Editing a minibinder against an Aliivibrio DinB-like protein

A tyrosine, with its broad aromatic ring, sits in a loop of the binding site on the target, a DinB-like domain-containing protein from Aliivibrio. The site also takes in a helical surface bearing nonpolar and basic side chains. All structures and outcomes described here are computed from predicted models of the interface, not measured.

Target sequence: MPMKEREIIELSPVISGCIDELQQGLQLLNNISDRDYTHLASPYVDSSIGEHFRHILDLFYAIRTAQDEEAINYNNRRRGHLIETNKELAIKELNSIIQWLNLLPQQYLTRSISLITEVCPYVTQSHAMKSSIEREITFASLHASHHYALMKVITRLLNINTISTFGYAPTTSSFLRGDA

Starting binder, 68 residues: SGRRVLDALLDVARERAGPAYPAAAEVLRRGYDGRATRADVESVMSLILNVDPEDRVFQQLRDFLMNS

A model of the two together, with the target as the first chain:
């Protein structure tokens, strides 16, 4: 059994980086109360941490549900979904995504896939573009990083303490850990 | 008031602007004081948040920073 076990060892850097990004989200959620999750930093902003997590999770949801289909459709959003107000559902979905990422075959990451997205702000008009699963996972991970930066501002307005690396860009976090 | 937004944005800039932090912080402080343009403030906020100025949270933060 020895050679097979040694050969399957490492996650793609895309996947391990994405998992690190999602684990930042889990650390935040485990550090805040249920009330903090829905609390609005009024009058400064009108979105909750929960709404930001629903945005993050919607991109991964679109990628995961398109696995057996021809196109990822980022236009469909789960606005008002219980994830916006139920922190435990967000934690459950984050853990499910991390588990899914750990199980992805390497050949799946390089598969071609189409995207459907809006290209005109004045009328509903969609455009299909070619991409790969790993490019879309990277996009969803960077998108999460942007929401974490906004949530870092929100946590400061709400007087919620975060770990010092929360909201850092992936390259900065790797540097601070000494991996670079 | 806008002071809380300024302090929050300075904290994010400290962690995300890298070598640009001194210049970014100065623009944010001047924006708060009414001594920087909207374009300069938006450029710094885009740098530290990596989000388009059309984002709703971005705009809310910018407005509180500059209109307090």
């Amino acid at each position: 059994m020895p050679m097979k076990e040694r050969e399957i060892i490492e996650l793609s850097p895309v996947i391990s980086g994405c998992i690190d990004e999602l684990q930042q989200g889990l650390q935040l959620l485990n550090n805040i109360s249920d009330r903090d999750y829905t609390h609005l930093a009024s009058p400064y902003v009108d979105s909750s941490i929960g709404e930001h997590f629903r945005h993050i999770l919607d991109l991964f949801y679109a990628i995961r549900t398109a696995q057996d289909e021809e196109a990822i459709n980022y236009n469909n959003r789960r606005r008002g979904h219980l994830i916006e107000t139920n922190k435990e559902l967000a934690i459950k979905e984050l853990n499910s995504i991390i588990q899914w990422l750990n199980l992805l075959p390497q050949q799946y990451l390089t598969r071609s896939i189409s995207l459907i997205t809006e290209v005109c702000p004045y009328v509903t008009q969609s455009h299909a573009m070619k991409s790969s699963i790993e490019r879309e996972i990277t996009f969803a991970s960077l998108h999460a990083s942007h929401h974490y930066a906004l949530m870092k501002v929100i946590t400061r307005l709400l007087n919620i303490n975060t770990i010092s690396t929360f909201g850092y860009a992936p390259t900065t976090s790797s540097f601070l850990r000494g991996d670079a | 008031s806008g002071r809380r937004v300024l302090d929050a944005l300075l904290d994010v800039a400290r962690e995300r602007a890298g070598p640009a932090y001194p210049a970014a912080a100065e623009v944010l402080r001047r924006g708060y004081d009414g001594r920087a343009t909207r374009a300069d403030v938006e450029s710094v906020m885009s740098l530290i948040l990596n989000v388009d100025p059309e984002d709703r949270v971005f705009q809310q933060l910018r407005d509180f920073l500059m209109n307090s």

At the start, the binder's first helix runs from the target's loop tyrosine, Tyr44, along target Leu157, Arg156, Val153 and Lys152. The end of its third helix and the following loop meet target His146, Ala149 and Leu150, while its fourth helix lies against the target loop from Pro43 to Asp46. Each variant is made from, and compared with, the best design so far, called the reference.

1. Our model suggests that V51S with Q59N hinders recognition of the target. The binder's loop residue Val51 rests against target His146 and Leu150, whereas serine only grazes His146, and neighbouring binder Asn50 loses a hydrogen bond to that histidine. Position 59, in the fourth helix, has no lasting target contact either way. Lost nonpolar packing at 51 is the likelier cause, though the edits are not separated. Neither is kept.

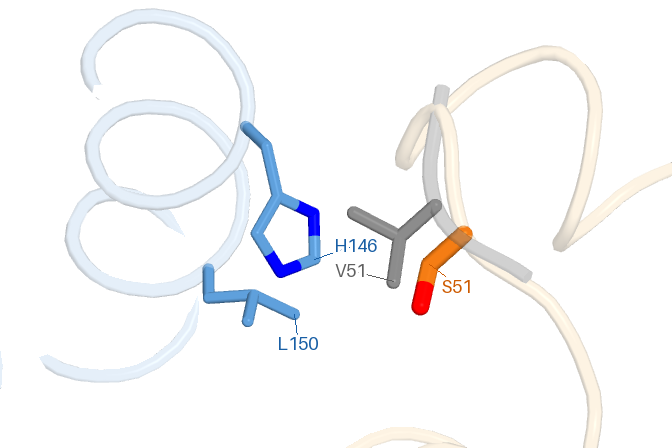
V51S is shown with the old side chain in gray, the new one in orange, and target His146 and Leu150 in blue. Here and below, any dashes link polar atoms that lie close in one sampled model; the text follows the consensus of the predictions, so the two can differ.

2. The V12L and D55G variant's predicted grip on the target is far looser than before. In the reference, first-helix Val12 nestles against target Lys152 and Val153, and the binder's loop residue Asp55 brushes target Leu150. The variant cannot be placed reliably on the target. Leucine may crowd the interface, or losing aspartate may unsettle the loop. Both edits are dropped.

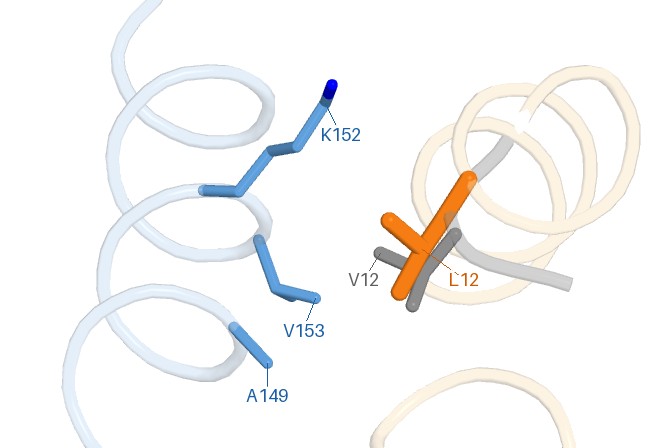
V12L is shown with target Ala149, Lys152 and Val153.

3. Predicted affinity for the D55S variant goes down. Binder Asp55 makes only glancing contact with target Leu150, yet with serine there the model finds no dependable binding arrangement. So marginal a contact does not explain the loss, and the reference stands.

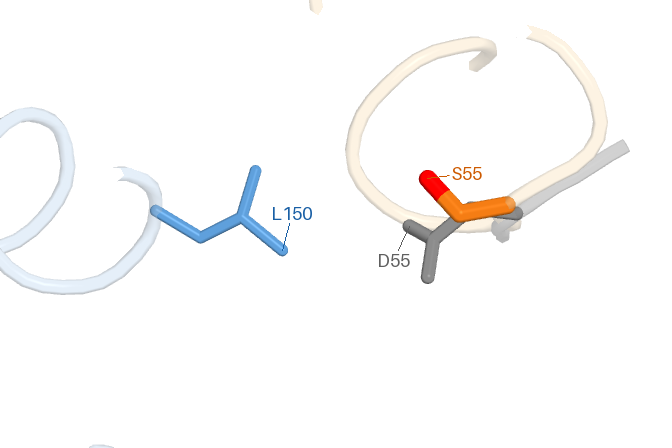
D55S is shown beside target Leu150.

4. In this model, R16A with L61A appears to leave the binder much worse at binding the target. The binder's first-helix Arg16 lies against target Ala149 and hydrogen-bonds to the backbone of target Gly167, while its fourth-helix Leu61 meets target Val45 and Val153. Alanine is probably too short for either role, and the variant's placement is uncertain. The loss cannot be divided between the edits, and both are discarded.

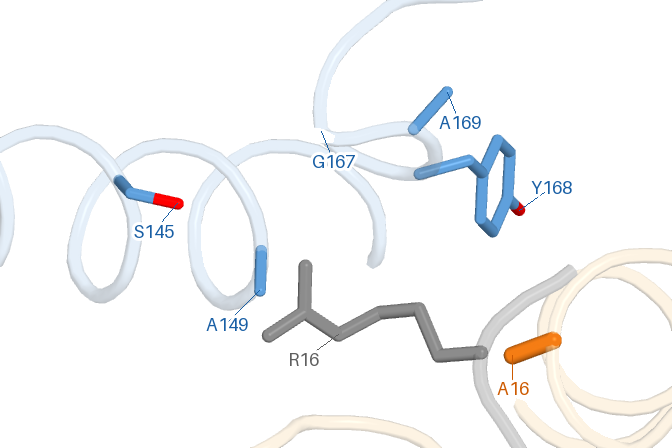
R16A is shown with target Ser145, Ala149, Gly167, Tyr168 and Ala169.

5. The binder is altered by R56Y. Its predicted grip on the target is thereby greatly loosened. Arg56, in the binder's fourth helix, forms a salt bridge with target Asp46, whereas the tyrosine variant has no trustworthy position on the target. A neutral ring cannot replace the positive charge opposite that carboxylate, which plausibly accounts for the loss. Arginine stays.

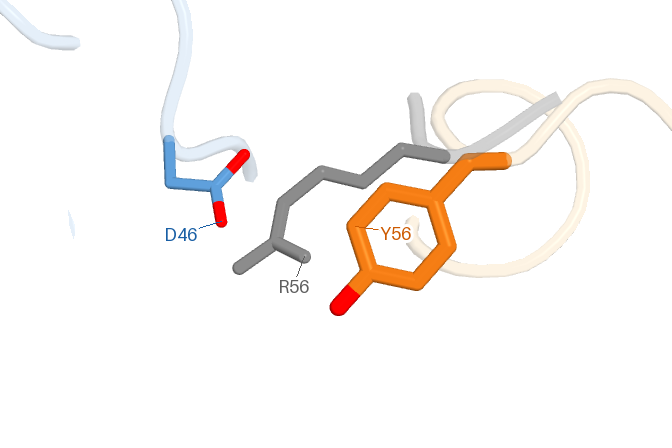
R56Y is shown beside target Asp46.

6. Our model suggests that N50G enhances recognition of the target. The binder's loop residue Asn50 leans on target His146 and hydrogen-bonds to it through both side chain and backbone. Glycine retains only the backbone bond, so added contact at this position is not the explanation. Because glycine permits a wider range of backbone angles, it may let the loop meet the histidine with less strain. This variant becomes the reference.

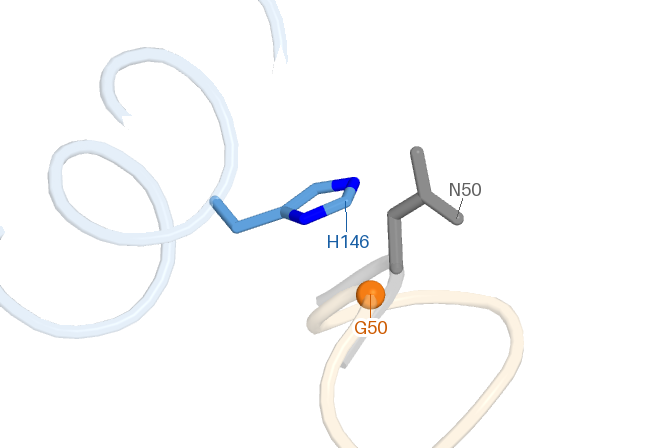
N50G is shown beside target His146.

7. The E15S variant's modelled grip on the target is tighter than before. Glu15, in the binder's first helix, forms a salt bridge with target Lys152 and touches target Tyr168. Serine hydrogen-bonds to the lysine and sits against both residues. A short polar group may fit here better than a long, flexible carboxylate, which is costly to strip of water. E15S is carried forward.

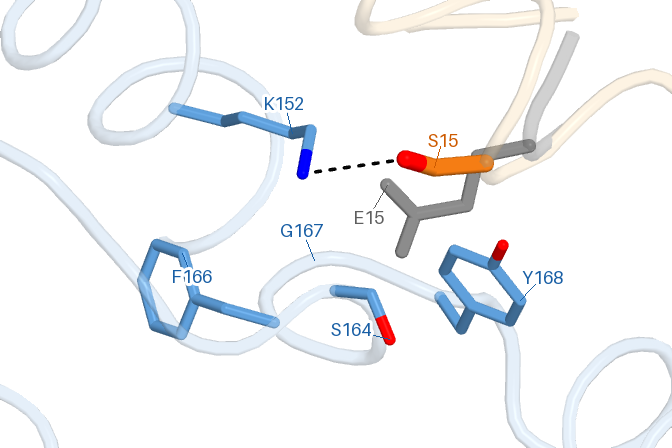
E15S is shown with target Lys152, Ser164, Phe166, Gly167 and Tyr168.

8. Predicted affinity for the R4P and F64H variant goes up. Binder Arg4 contacts target Tyr44 and Leu157 and hydrogen-bonds to the latter's backbone. Proline keeps only the Tyr44 contact, but its rigid ring generally suits both aromatic partners and the first turn of a helix, where it sits. In the binder's fourth helix, His64 preserves phenylalanine's contacts with target Pro43 and Tyr44 and adds a hydrogen bond to the Pro43 backbone. This variant alone cannot assign the credit, and both edits enter the reference.

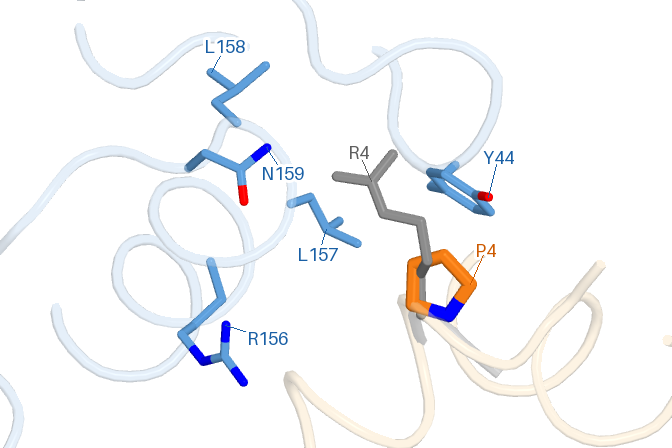
R4P is shown with target Tyr44 and the stretch from Arg156 to Asn159.

9. In this model, H64F appears to leave the binder no better or worse at binding the target. Restoring phenylalanine removes the hydrogen bond to target Pro43 but retains contact with Pro43 and Tyr44, and binder Val57 gains contact with target Val45. The bond therefore seems dispensable, which points to R4P as the main source of the preceding gain. The reference keeps His64.

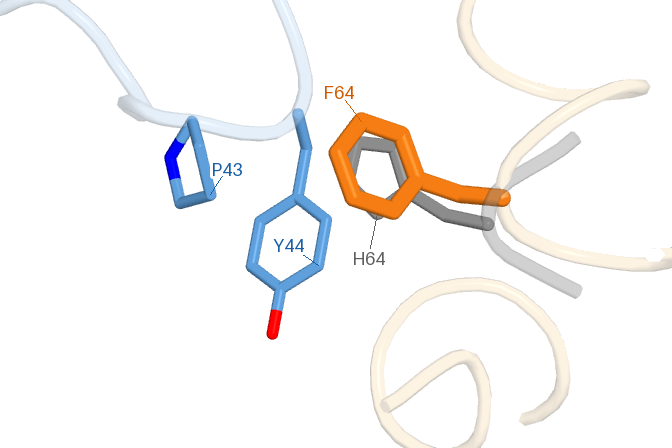
H64F is shown with target Pro43 and Tyr44.

10. The binder is altered by L49K. Its computed grip on the target is thereby loosened sharply. Leu49, at the end of the binder's third helix, covers target Ala149 and Leu150, and with lysine there no convincing complex emerges. A charged group is probably a poor match for this nonpolar patch, which offers little to replace the water it would shed. Leucine is retained.

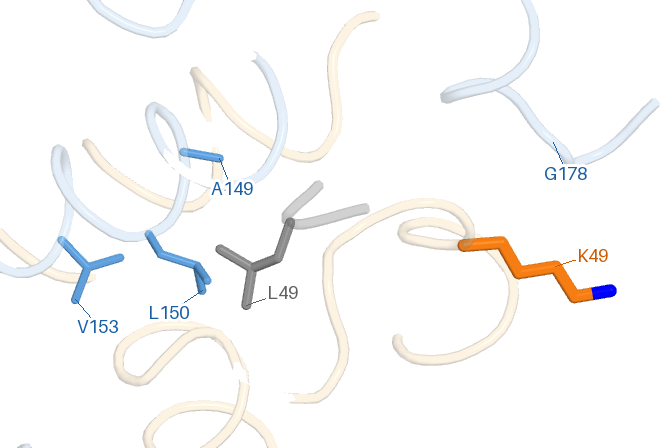
L49K is shown with target Ala149, Leu150 and Val153, the variant laid onto the earlier design's pose.

11. Our model suggests that D55F hinders recognition of the target. The faint contact between binder Asp55 and target Leu150 gives way to no persistent contact at all, although binder Val57 picks up target Val45. The contacts leave the decline unexplained. Since small and large neutral replacements both fare worse, the aspartate's charge may help organize the binder's own loop. The edit is dropped.

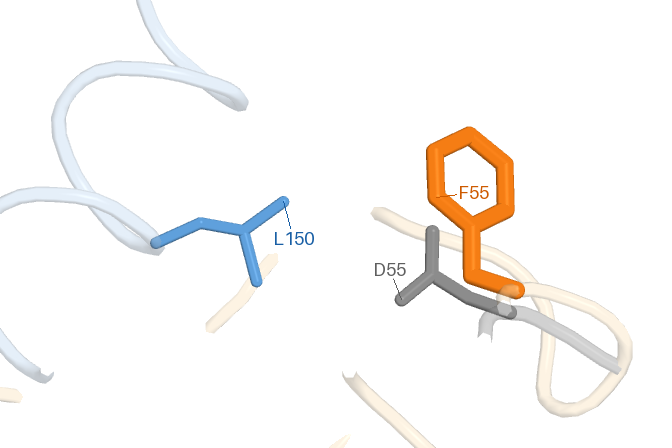
D55F is shown beside target Leu150.

12. The A17K and D55S variant's expected grip on the target is looser than before. Neither alanine nor lysine at first-helix position 17 steadily engages the target, and serine at 55 gives up the light touch on target Leu150. Elsewhere, binder Ser15 loses its hydrogen bond to target Lys152, and binder Arg16 no longer rests against target Gly167. D55S was unfavorable alone in variant 3, so the effect of A17K remains unknown. Neither is adopted.

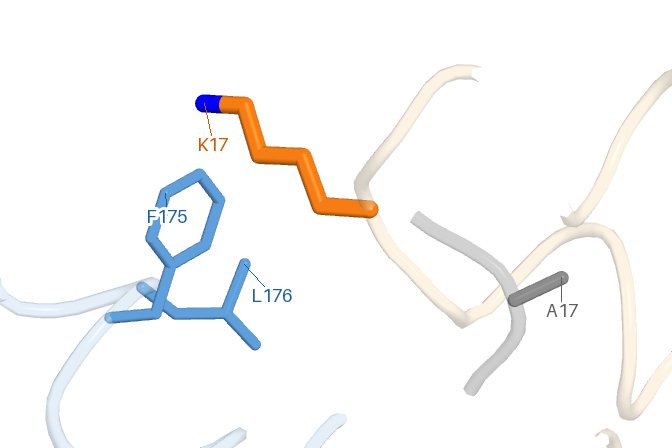
A17K is shown with target Phe175 and Leu176, the old binder laid onto the new pose.

13. Predicted affinity for the P4R and V57Y variant goes down steeply. Arginine at binder position 4 trades proline's contact with target Tyr44 for contact and a hydrogen bond with target Leu157. In the binder's fourth helix, Val57 meets target Leu150, whereas tyrosine also reaches target Val45, His52 and Ile154 and bonds to the Leu150 backbone. However, binder Gly50 loses its backbone bond to target His146, and binder Arg16 its packing against target Gly167. The bulky ring may shift the binder, though removing proline may also contribute. Both edits are rejected.

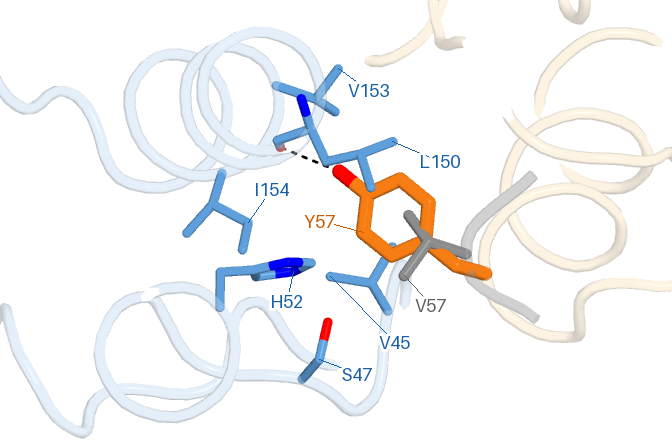
V57Y is shown with target Val45, Ser47, His52, Leu150, Val153 and Ile154.

14. In this model, S1M appears to leave the binder worse at binding the target. The binder's first residue hydrogen-bonds through its backbone to target Tyr44 with either side chain. Methionine adds nonpolar bulk without gaining a partner, but the unchanged contact does not account for the decline. Serine remains.

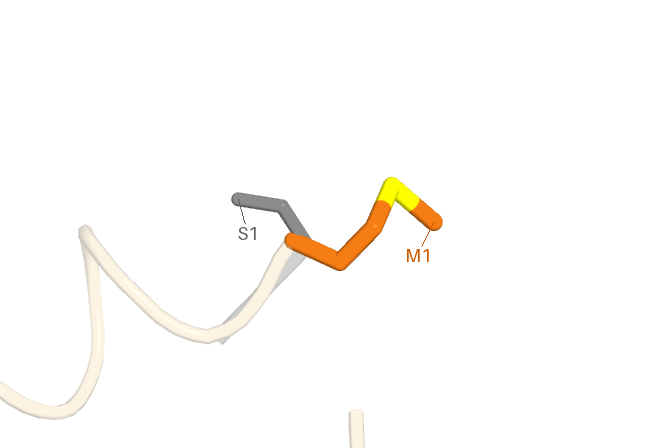
S1M is shown with no target residue near enough to be drawn.

15. The binder is altered by V51T. Its predicted grip on the target is thereby kept about as it was. Binder Val51 sits against target Leu150, while threonine only skims His146 and Leu150. Threonine shares valine's branched shape, which the serine of variant 1 lacks, so shape may matter more here than strictly nonpolar character. The reference keeps valine.

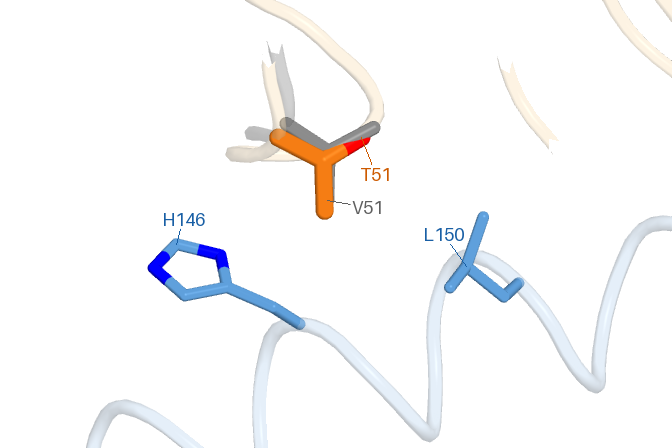
V51T is shown with target His146 and Leu150.

The best design overall is variant 8, which carries R4P, E15S, N50G and F64H. It is predicted to bind far better than the starting design, and its interface is modelled with confidence.

Final sequence: SGRPVLDALLDVARSRAGPAYPAAAEVLRRGYDGRATRADVESVMSLILGVDPEDRVFQQLRDHLMNS

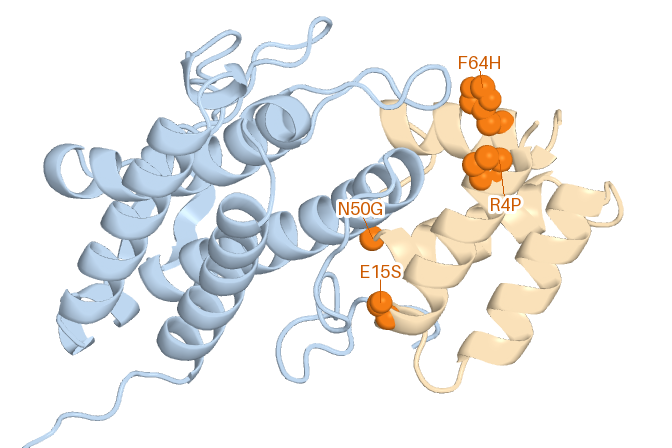
The whole final complex is shown with the target in pale blue, the binder in pale orange, and the side chains that differ from the start as orange spheres.

For this target, the predictions favor a nonpolar centre, with binder Val12, Leu49, Val57 and Leu61 covering target Val45, Ala149, Leu150 and Val153. Around it they favor matched polar groups: binder Arg56 opposite target Asp46, a small hydrogen-bonding residue at 15 beside target Lys152, and probably the long reach of binder Arg16 to target Ser145 and Gly167. Near target Tyr44, the binder appears best served by proline at 4 and either histidine or phenylalanine at 64. Near target His146, its loop does well with glycine at 50 and valine or threonine at 51.

The predictions argue against putting lysine at binder position 49, giving up the positive charge at 56, or replacing Asp55 or Ser1 on the assumption that a side chain with little target contact is free to change. They also counsel caution over added bulk at 12 or 57 and truncation at 16 or 61, although those edits appear only in pairs.